Engineer: The target is a DUF3783 domain-containing protein from Oscillospiraceae.

Target sequence: MKSRIRSAIPKKIIGINISSQKRDIIEDIAKSENAVAVFFDNEIMGQQVGYLCGFKGFVRSEKEGEDIMDECLIFSGIDGRSLDPILKKLREKEATVKLKAIVTAHNQSWNVGELIKELRREHIYMNGGDRDEK

Starting minibinder: QKLGLPFPPFAVSVSDNPAGKMLALFAQQAEGKNDEEIFKVVIKLAKKYGKKIKDKKEIEKLIELMKKYLELIFKDPKLAEKAAKKFEKIIKKQ

Modelled complex:
Amino acid sequence: MKSRIRSAIPKKIIGINISSQKRDIIEDIAKSENAVAVFFDNEIMGQQVGYLCGFKGFVRSEKEGEDIMDECLIFSGIDGRSLDPILKKLREKEATVKLKAIVTAHNQSWNVGELIKELRREHIYMNGGDRDEK
Amino acid sequence: QKLGLPFPPFAVSVSDNPAGKMLALFAQQAEGKNDEEIFKVVIKLAKKYGKKIKDKKEIEKLIELMKKYLELIFKDPKLAEKAAKKFEKIIKKQ
Repeated sequence: MKSRIRSAIPKKIIGINISSQKRDIIEDIAKSENAVAVFFDNEIMGQQVGYLCGFKGFVRSEKEGEDIMDECLIFSGIDGRSLDPILKKLREKEATVKLKAIVTAHNQSWNVGELIKELRREHIYMNGGDRDEK
Repeated sequence: QKLGLPFPPFAVSVSDNPAGKMLALFAQQAEGKNDEEIFKVVIKLAKKYGKKIKDKKEIEKLIELMKKYLELIFKDPKLAEKAAKKFEKIIKKQ
């Protein structure tokens, strides 16, 4: 049998600015879903999302990013069957992170800082915020 | 000019509420597809997951977000409009 069918996109949970306590928990959760947890701090705000994911065609940029301190999780190669258990375990272990995104063809080329700023807006809107915040 | 755009869904936030989760699942399933295939995904997800969203306010937000997302990913804007209207009809019918 050719197992190469599933080699296209590795399963990764990318954590940005995640507290050290949550990192240990998130690593365990990733292992339980056959994913790898990878952590970055503020130094990657100038990079593209695809670079953090390790996708071909994305290289490290010399661009320095904005000073953004939000915690963020980015899910790469993770389908709905793994996403649901991951979200549940995050809640159960009190390691939830407010800003979370999946990687898509649209956002893989985004600057990480710009992604986080848009995630802030989406989070506010989806959780009862008004679009009239000015 | 993208600054100040009314809440584009292309960051594809993952939320614990059913509407936000449906948007993430739609984005995953629409990836790499042409307009006809995307249209089918819209209909399939609306029929399959629409019943899981019971809050009227959440339904209205989902309809608005889906409309904006479809405008971004469809090549043919007329097909995007048709898909958004069909989605809305199916979701409200549930």

Analyst: All structures and effects on binding here are computed predictions, not measurements.

Engineer: Binder V12 makes a backbone hydrogen bond with target I102 and touches T104, while binder E64 hydrogen-bonds to target Y125. After V12P+E64K, how well is it predicted to bind?

Analyst: Probably about as well as before, so the start remains the running best. P12 keeps the valine's contacts, while K64 only grazes target Y125, suggesting that the lost hydrogen bond matters little here.

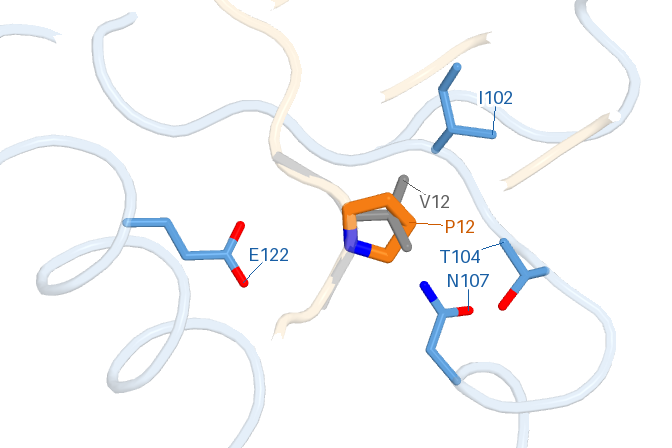
V12P near target I102 and T104, with the old side chain gray, the new one orange and target residues blue. These views use one predicted model apiece and draw its polar contacts as dashes; a bond that most other predictions lack is treated as absent in the text.

Engineer: Binder loop residue A11 rests against target E118 and L119, its backbone bonded to N107 and E122. Is A11E likely to harm binding?

Analyst: Yes, likely harmful, and it is dropped. The variant cannot be placed reliably on the target. Plausibly, glutamate is too large here and is repelled by the target's glutamates.

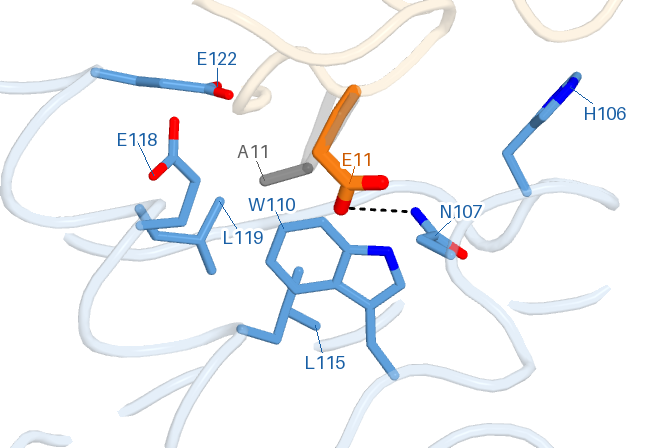
A11E among target N107, E118, L119 and E122.

Engineer: Binder S13 touches target E122 and bonds to it through the backbone, and binder L65 lies against target Y125 and M126. Is S13G+L65M predicted to bind more tightly than the running best?

Analyst: Yes, more tightly in the prediction, and both swaps carry forward. G13 keeps the backbone bond, M65 keeps the leucine's partners, and binder D16 gains a salt bridge to target K100. Flexible methionine may fit better, but this variant isolates neither swap.

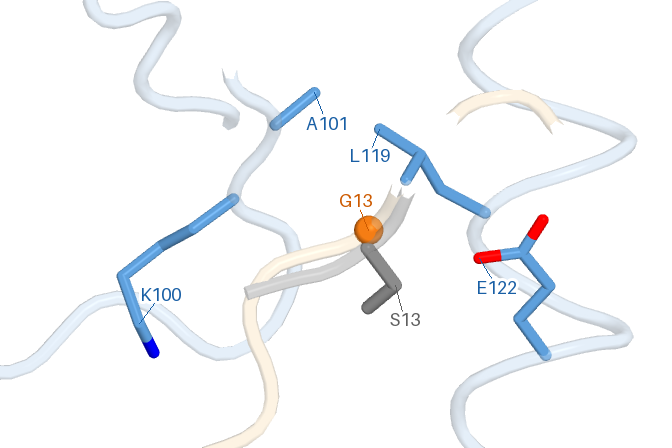
S13G near target K100, A101, L119 and E122.

Engineer: Binder F7, in a loop, touches target Y125, while binder L72, in helix 3, has no steady partner. What binding is expected after F7K+L72Y?

Analyst: Probably better than before, making this the running best. K7 lies against target W110, and Y72 packs against and hydrogen-bonds to target H106. Together these may outweigh binder V12 losing its hold on target I102 and T104.

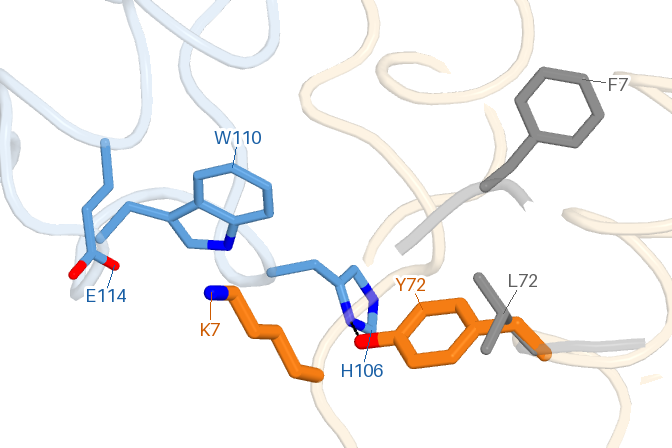
F7K+L72Y near target H106, W110 and E114, with the old binder laid onto the new pose.

Engineer: Binder K7 touches target W110, and binder A11 now nestles among target W110, L115, E118 and L119. Is K7I+A11Q likely to hurt binding?

Analyst: Yes, it likely hurts, so neither stays. I7 finds no steady partner, Q11 loses the backbone bonds to target N107 and E122, and binder Y72 leaves target H106. As with glutamate, a larger residue at 11 may displace the loop, though K7I could share the blame.

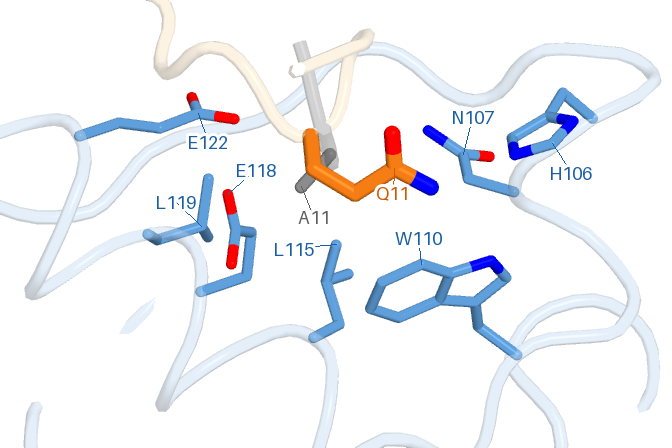
A11Q among target N107, W110, L115, E118 and E122.

Engineer: Binder loop residues S15 and N17 graze target N127, and the latter also M126. Should we expect S15T+N17T to bind more tightly than the running best?

Analyst: No, it is predicted to bind just as tightly, and is not kept. T15 settles against target M126, while T17 stays peripheral. That extra packing seems to add little.

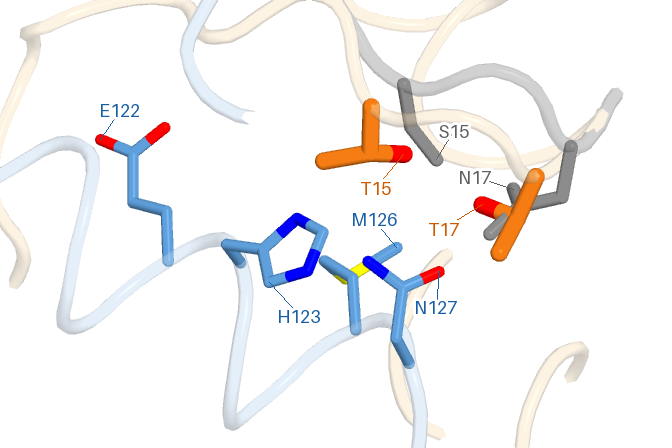
S15T+N17T beside target M126 and N127.

Engineer: In binder helix 1, F26 has no steady target contact and A27 brushes target T104. Binder E64 still bonds to target Y125. How well is F26L+A27G+E64K predicted to bind?

Analyst: Probably far less well than before, so it is discarded. L26 and K64 have no steady partners, and G27 still brushes target T104. Since E64K is tolerated alongside V12P, suspicion falls on helix 1: glycine can destabilize a helix, and losing phenylalanine may loosen the binder's own packing.

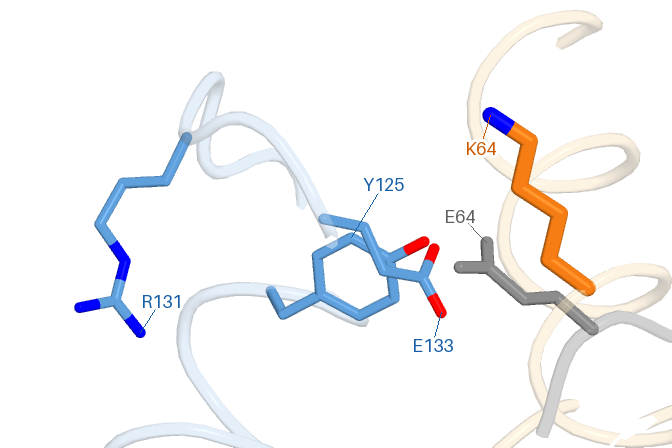
E64K near target Y125, R131 and E133.

Engineer: Binder K21 forms a salt bridge with target D84, and binder Q28 bonds to the backbone of target I78 and touches I102. Is K21A+Q28D likely to be harmful?

Analyst: Yes, likely harmful, and both are dropped. A21 loses the bridge, and D28 only skims target I78, D79 and I102. Aspartate is shorter, lacks glutamine's hydrogen-bond donor and brings negative charge near target D79, so either swap could be responsible.

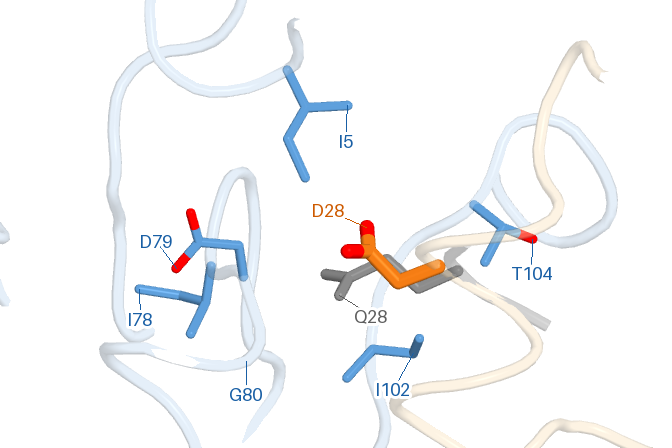
Q28D near target I78, D79 and I102.

Engineer: Binder A27 and Y69 lightly touch target T104 and H106 respectively, and binder E71 has no steady partner. Is A27M+Y69R+E71A predicted to bind more tightly than the running best?

Analyst: Yes, tighter binding is predicted, and all three carry forward. M27 reaches target H106, R69 forms a salt bridge with target E122, and A71 stays off the interface. Binder V12 also regains its backbone bond with target I102. Added packing and charge pairing may both contribute.

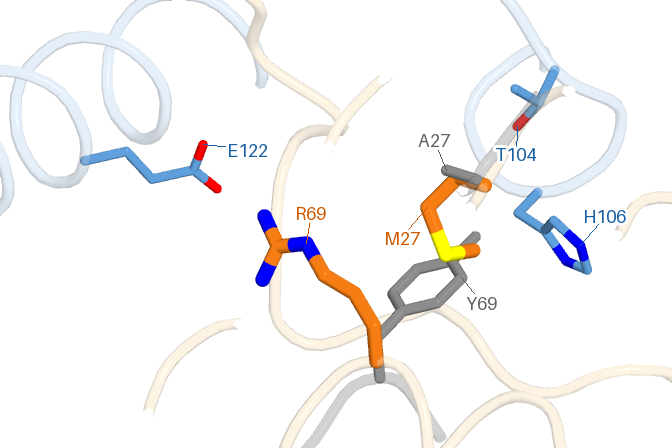
A27M+Y69R near target T104, H106 and E122.

Engineer: Binder F87, in helix 4, makes no steady contact with the target. After F87L, how well is the binder expected to bind?

Analyst: Probably better than before, and this becomes the running best. L87 is also off the interface, so the contacts do not explain the gain.

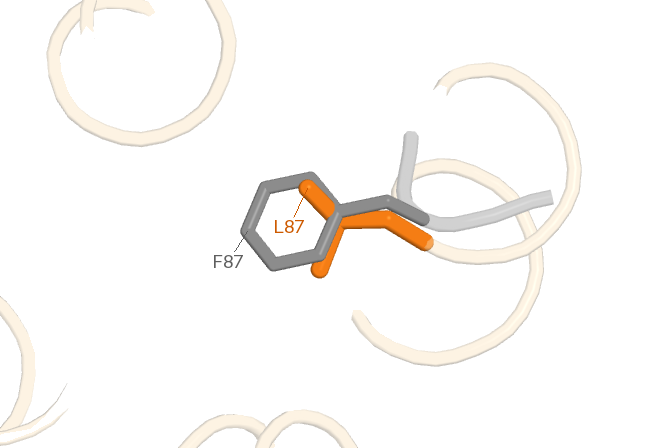
F87L, with no target residue close enough to draw.

Engineer: Binder Y72 packs against and hydrogen-bonds to target H106. Is Y72L likely to harm binding?

Analyst: Yes, it likely does, so tyrosine stays. L72 hardly reaches the histidine. Binder L5 also loses target H106, and binder K7 loses target W110 and a salt bridge to E114. Tyrosine's ring and hydroxyl may anchor this region in a way leucine cannot.

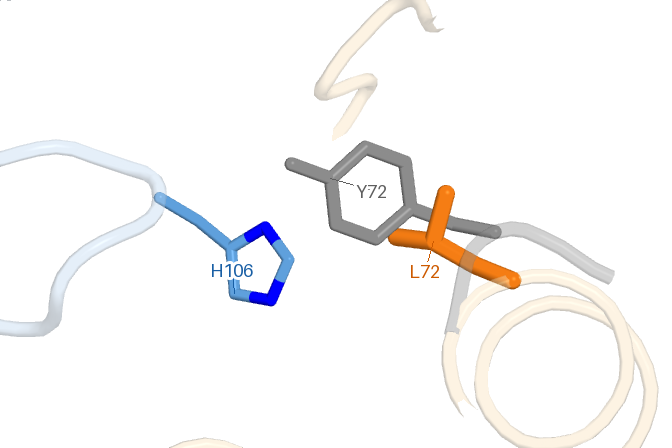
Y72L beside target H106.

Engineer: Binder L3 touches target A105, and binder M65 lies across target E122, Y125 and M126. Is L3K+M65K expected to bind more tightly than the running best?

Analyst: No, less tightly by prediction, and it is set aside. K3 has no steady partner, while K65 keeps target Y125 and M126 but loses E122. One or both sites may prefer a hydrophobic side chain, since partly burying a charge is costly.

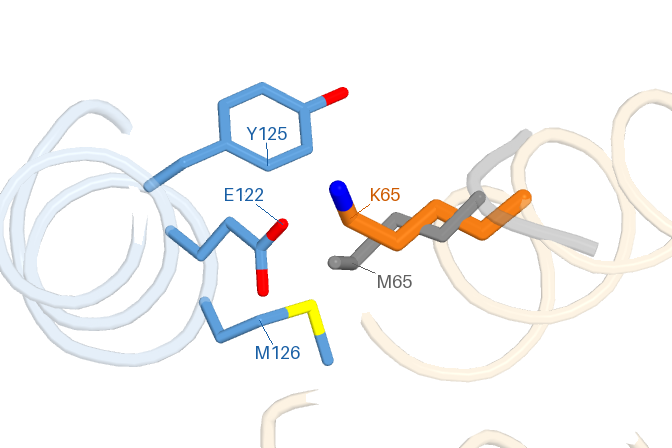
M65K against target E122, Y125 and M126.

Engineer: Binder G13 bonds to target E122 through its backbone. What binding is predicted after G13S restores the serine?

Analyst: Probably about the same as before, so glycine stays. S13 touches and hydrogen-bonds to target E122. Either small residue seems acceptable, hinting that L65M matters more in their earlier pairing, although the surrounding design now differs.

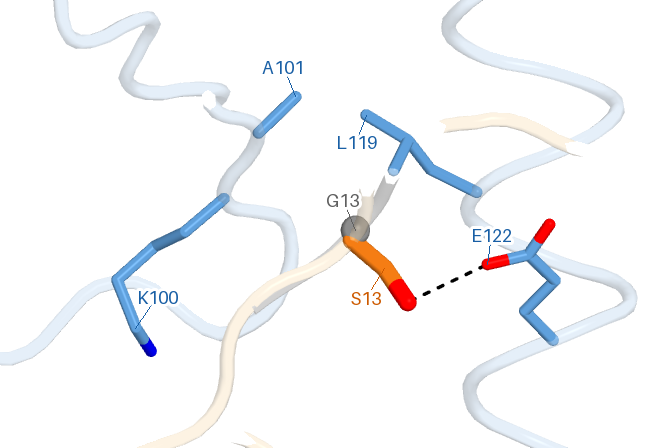
G13S near target K100, A101, L119 and E122.

Engineer: Binder F10 skims target W110, E118 and E122, and binder L62 grazes target M126. Is F10I+L62I likely to be harmful?

Analyst: No, likely neutral, and the running best stands. I10 remains peripheral, while I62 rests against target M126. Binder P9 gains target W110 as binder K7 loses it and E114, so gains and losses may cancel.

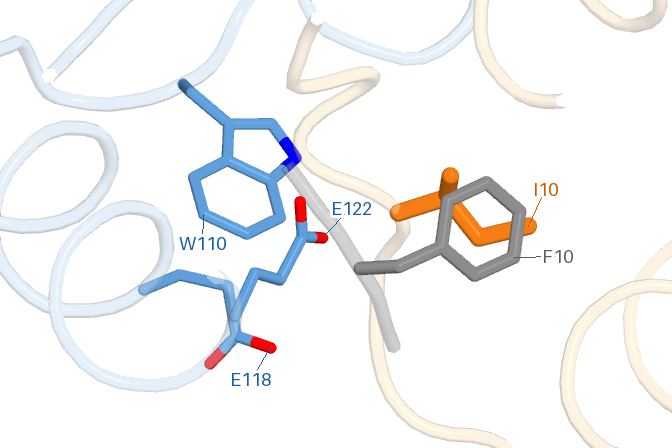
F10I near target W110, E118 and E122.

Engineer: Binder L3 touches target A105, binder F10 only skims the surface, and binder L23 has no steady partner. Is L3M+F10Y+L23M predicted to bind more tightly than the running best?

Analyst: No, weaker binding is predicted, so none is kept. Y10 meets target E122 and M23 meets target M126, but M3 loses target A105 and binder L5 loses target H106. The leucine contacts near the binder's N-terminus may be worth more than the new ones.

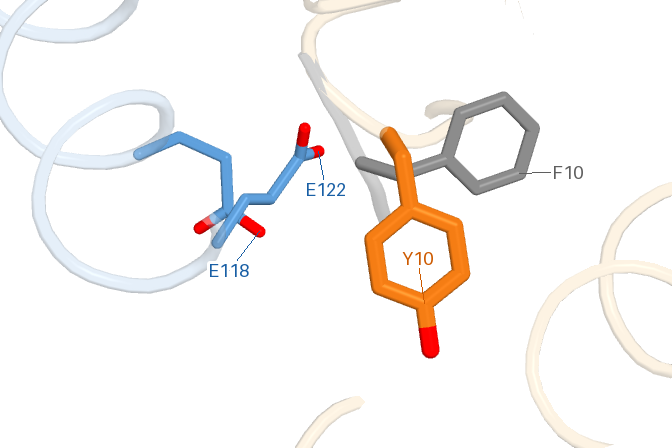
F10Y beside target E118 and E122.

Engineer: Binder F10 remains at the margin and binder Y49 brushes target D84. Binder R69 now only grazes target E122. After F10I+Y49L+R69W, how well is the binder expected to bind?

Analyst: Probably far less well than before, and the variant is dropped. I10 stays marginal, and L49 and W69 have no steady partners. Binder A11 and V12 lose their backbone bonds to target N107 and I102, despite gaining other contacts. Bulky tryptophan may shift that loop while removing a favorable charge. F10I is tolerated alongside L62I, but Y49L could contribute.

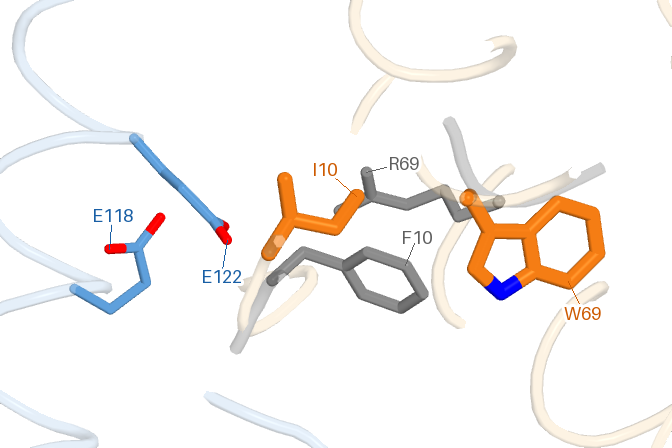
F10I+R69W near target E118 and E122.

Engineer: Which design is best overall?

Analyst: The one carrying F7K+S13G+A27M+L65M+Y69R+E71A+L72Y+F87L. It is predicted to bind far better than the start, with a confidently modelled interface.

Final sequence: QKLGLPKPPFAVGVSDNPAGKMLALFMQQAEGKNDEEIFKVVIKLAKKYGKKIKDKKEIEKLIEMMKKRLAYIFKDPKLAEKAAKKLEKIIKKQ

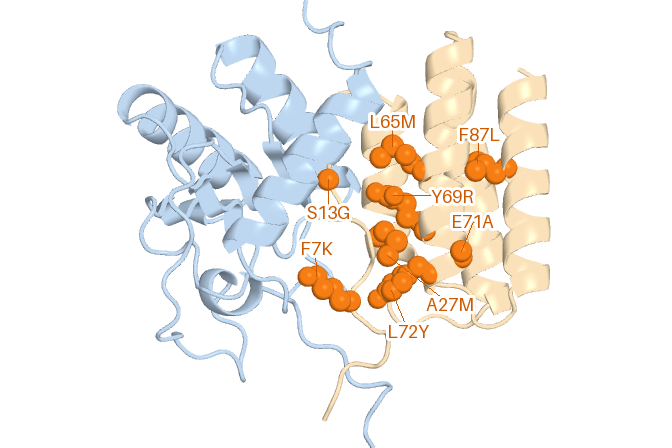
The final complex, with the target pale blue, the binder pale orange and side chains that differ from the start as orange spheres.

Engineer: What does this target want from a binder?

Analyst: The predictions favor a loop at binder positions 11 to 14 whose backbone bonds to target K100, I102, N107 and E122, with alanine at 11 and glycine or serine at 13. Around target A105 and H106, they favor tyrosine at binder 72, the best-isolated contact preference, along with leucines at 3 and 5 and methionine at 27.

Combined swaps suggest methionine at binder 65 for target Y125 and M126, lysine at 7 for target W110 and E114, lysine at 21 for target D84, and glutamine at 28 for the backbone of target I78. Away from the interface, leucine is favored over phenylalanine at binder 87.

The predictions disfavor glutamate at binder 11 and leucine at 72. Less certainly, because the swaps come in groups, they disfavor glutamine at 11, lysine at 3 or 65, glycine at 27, aspartate at 28 and tryptophan at 69.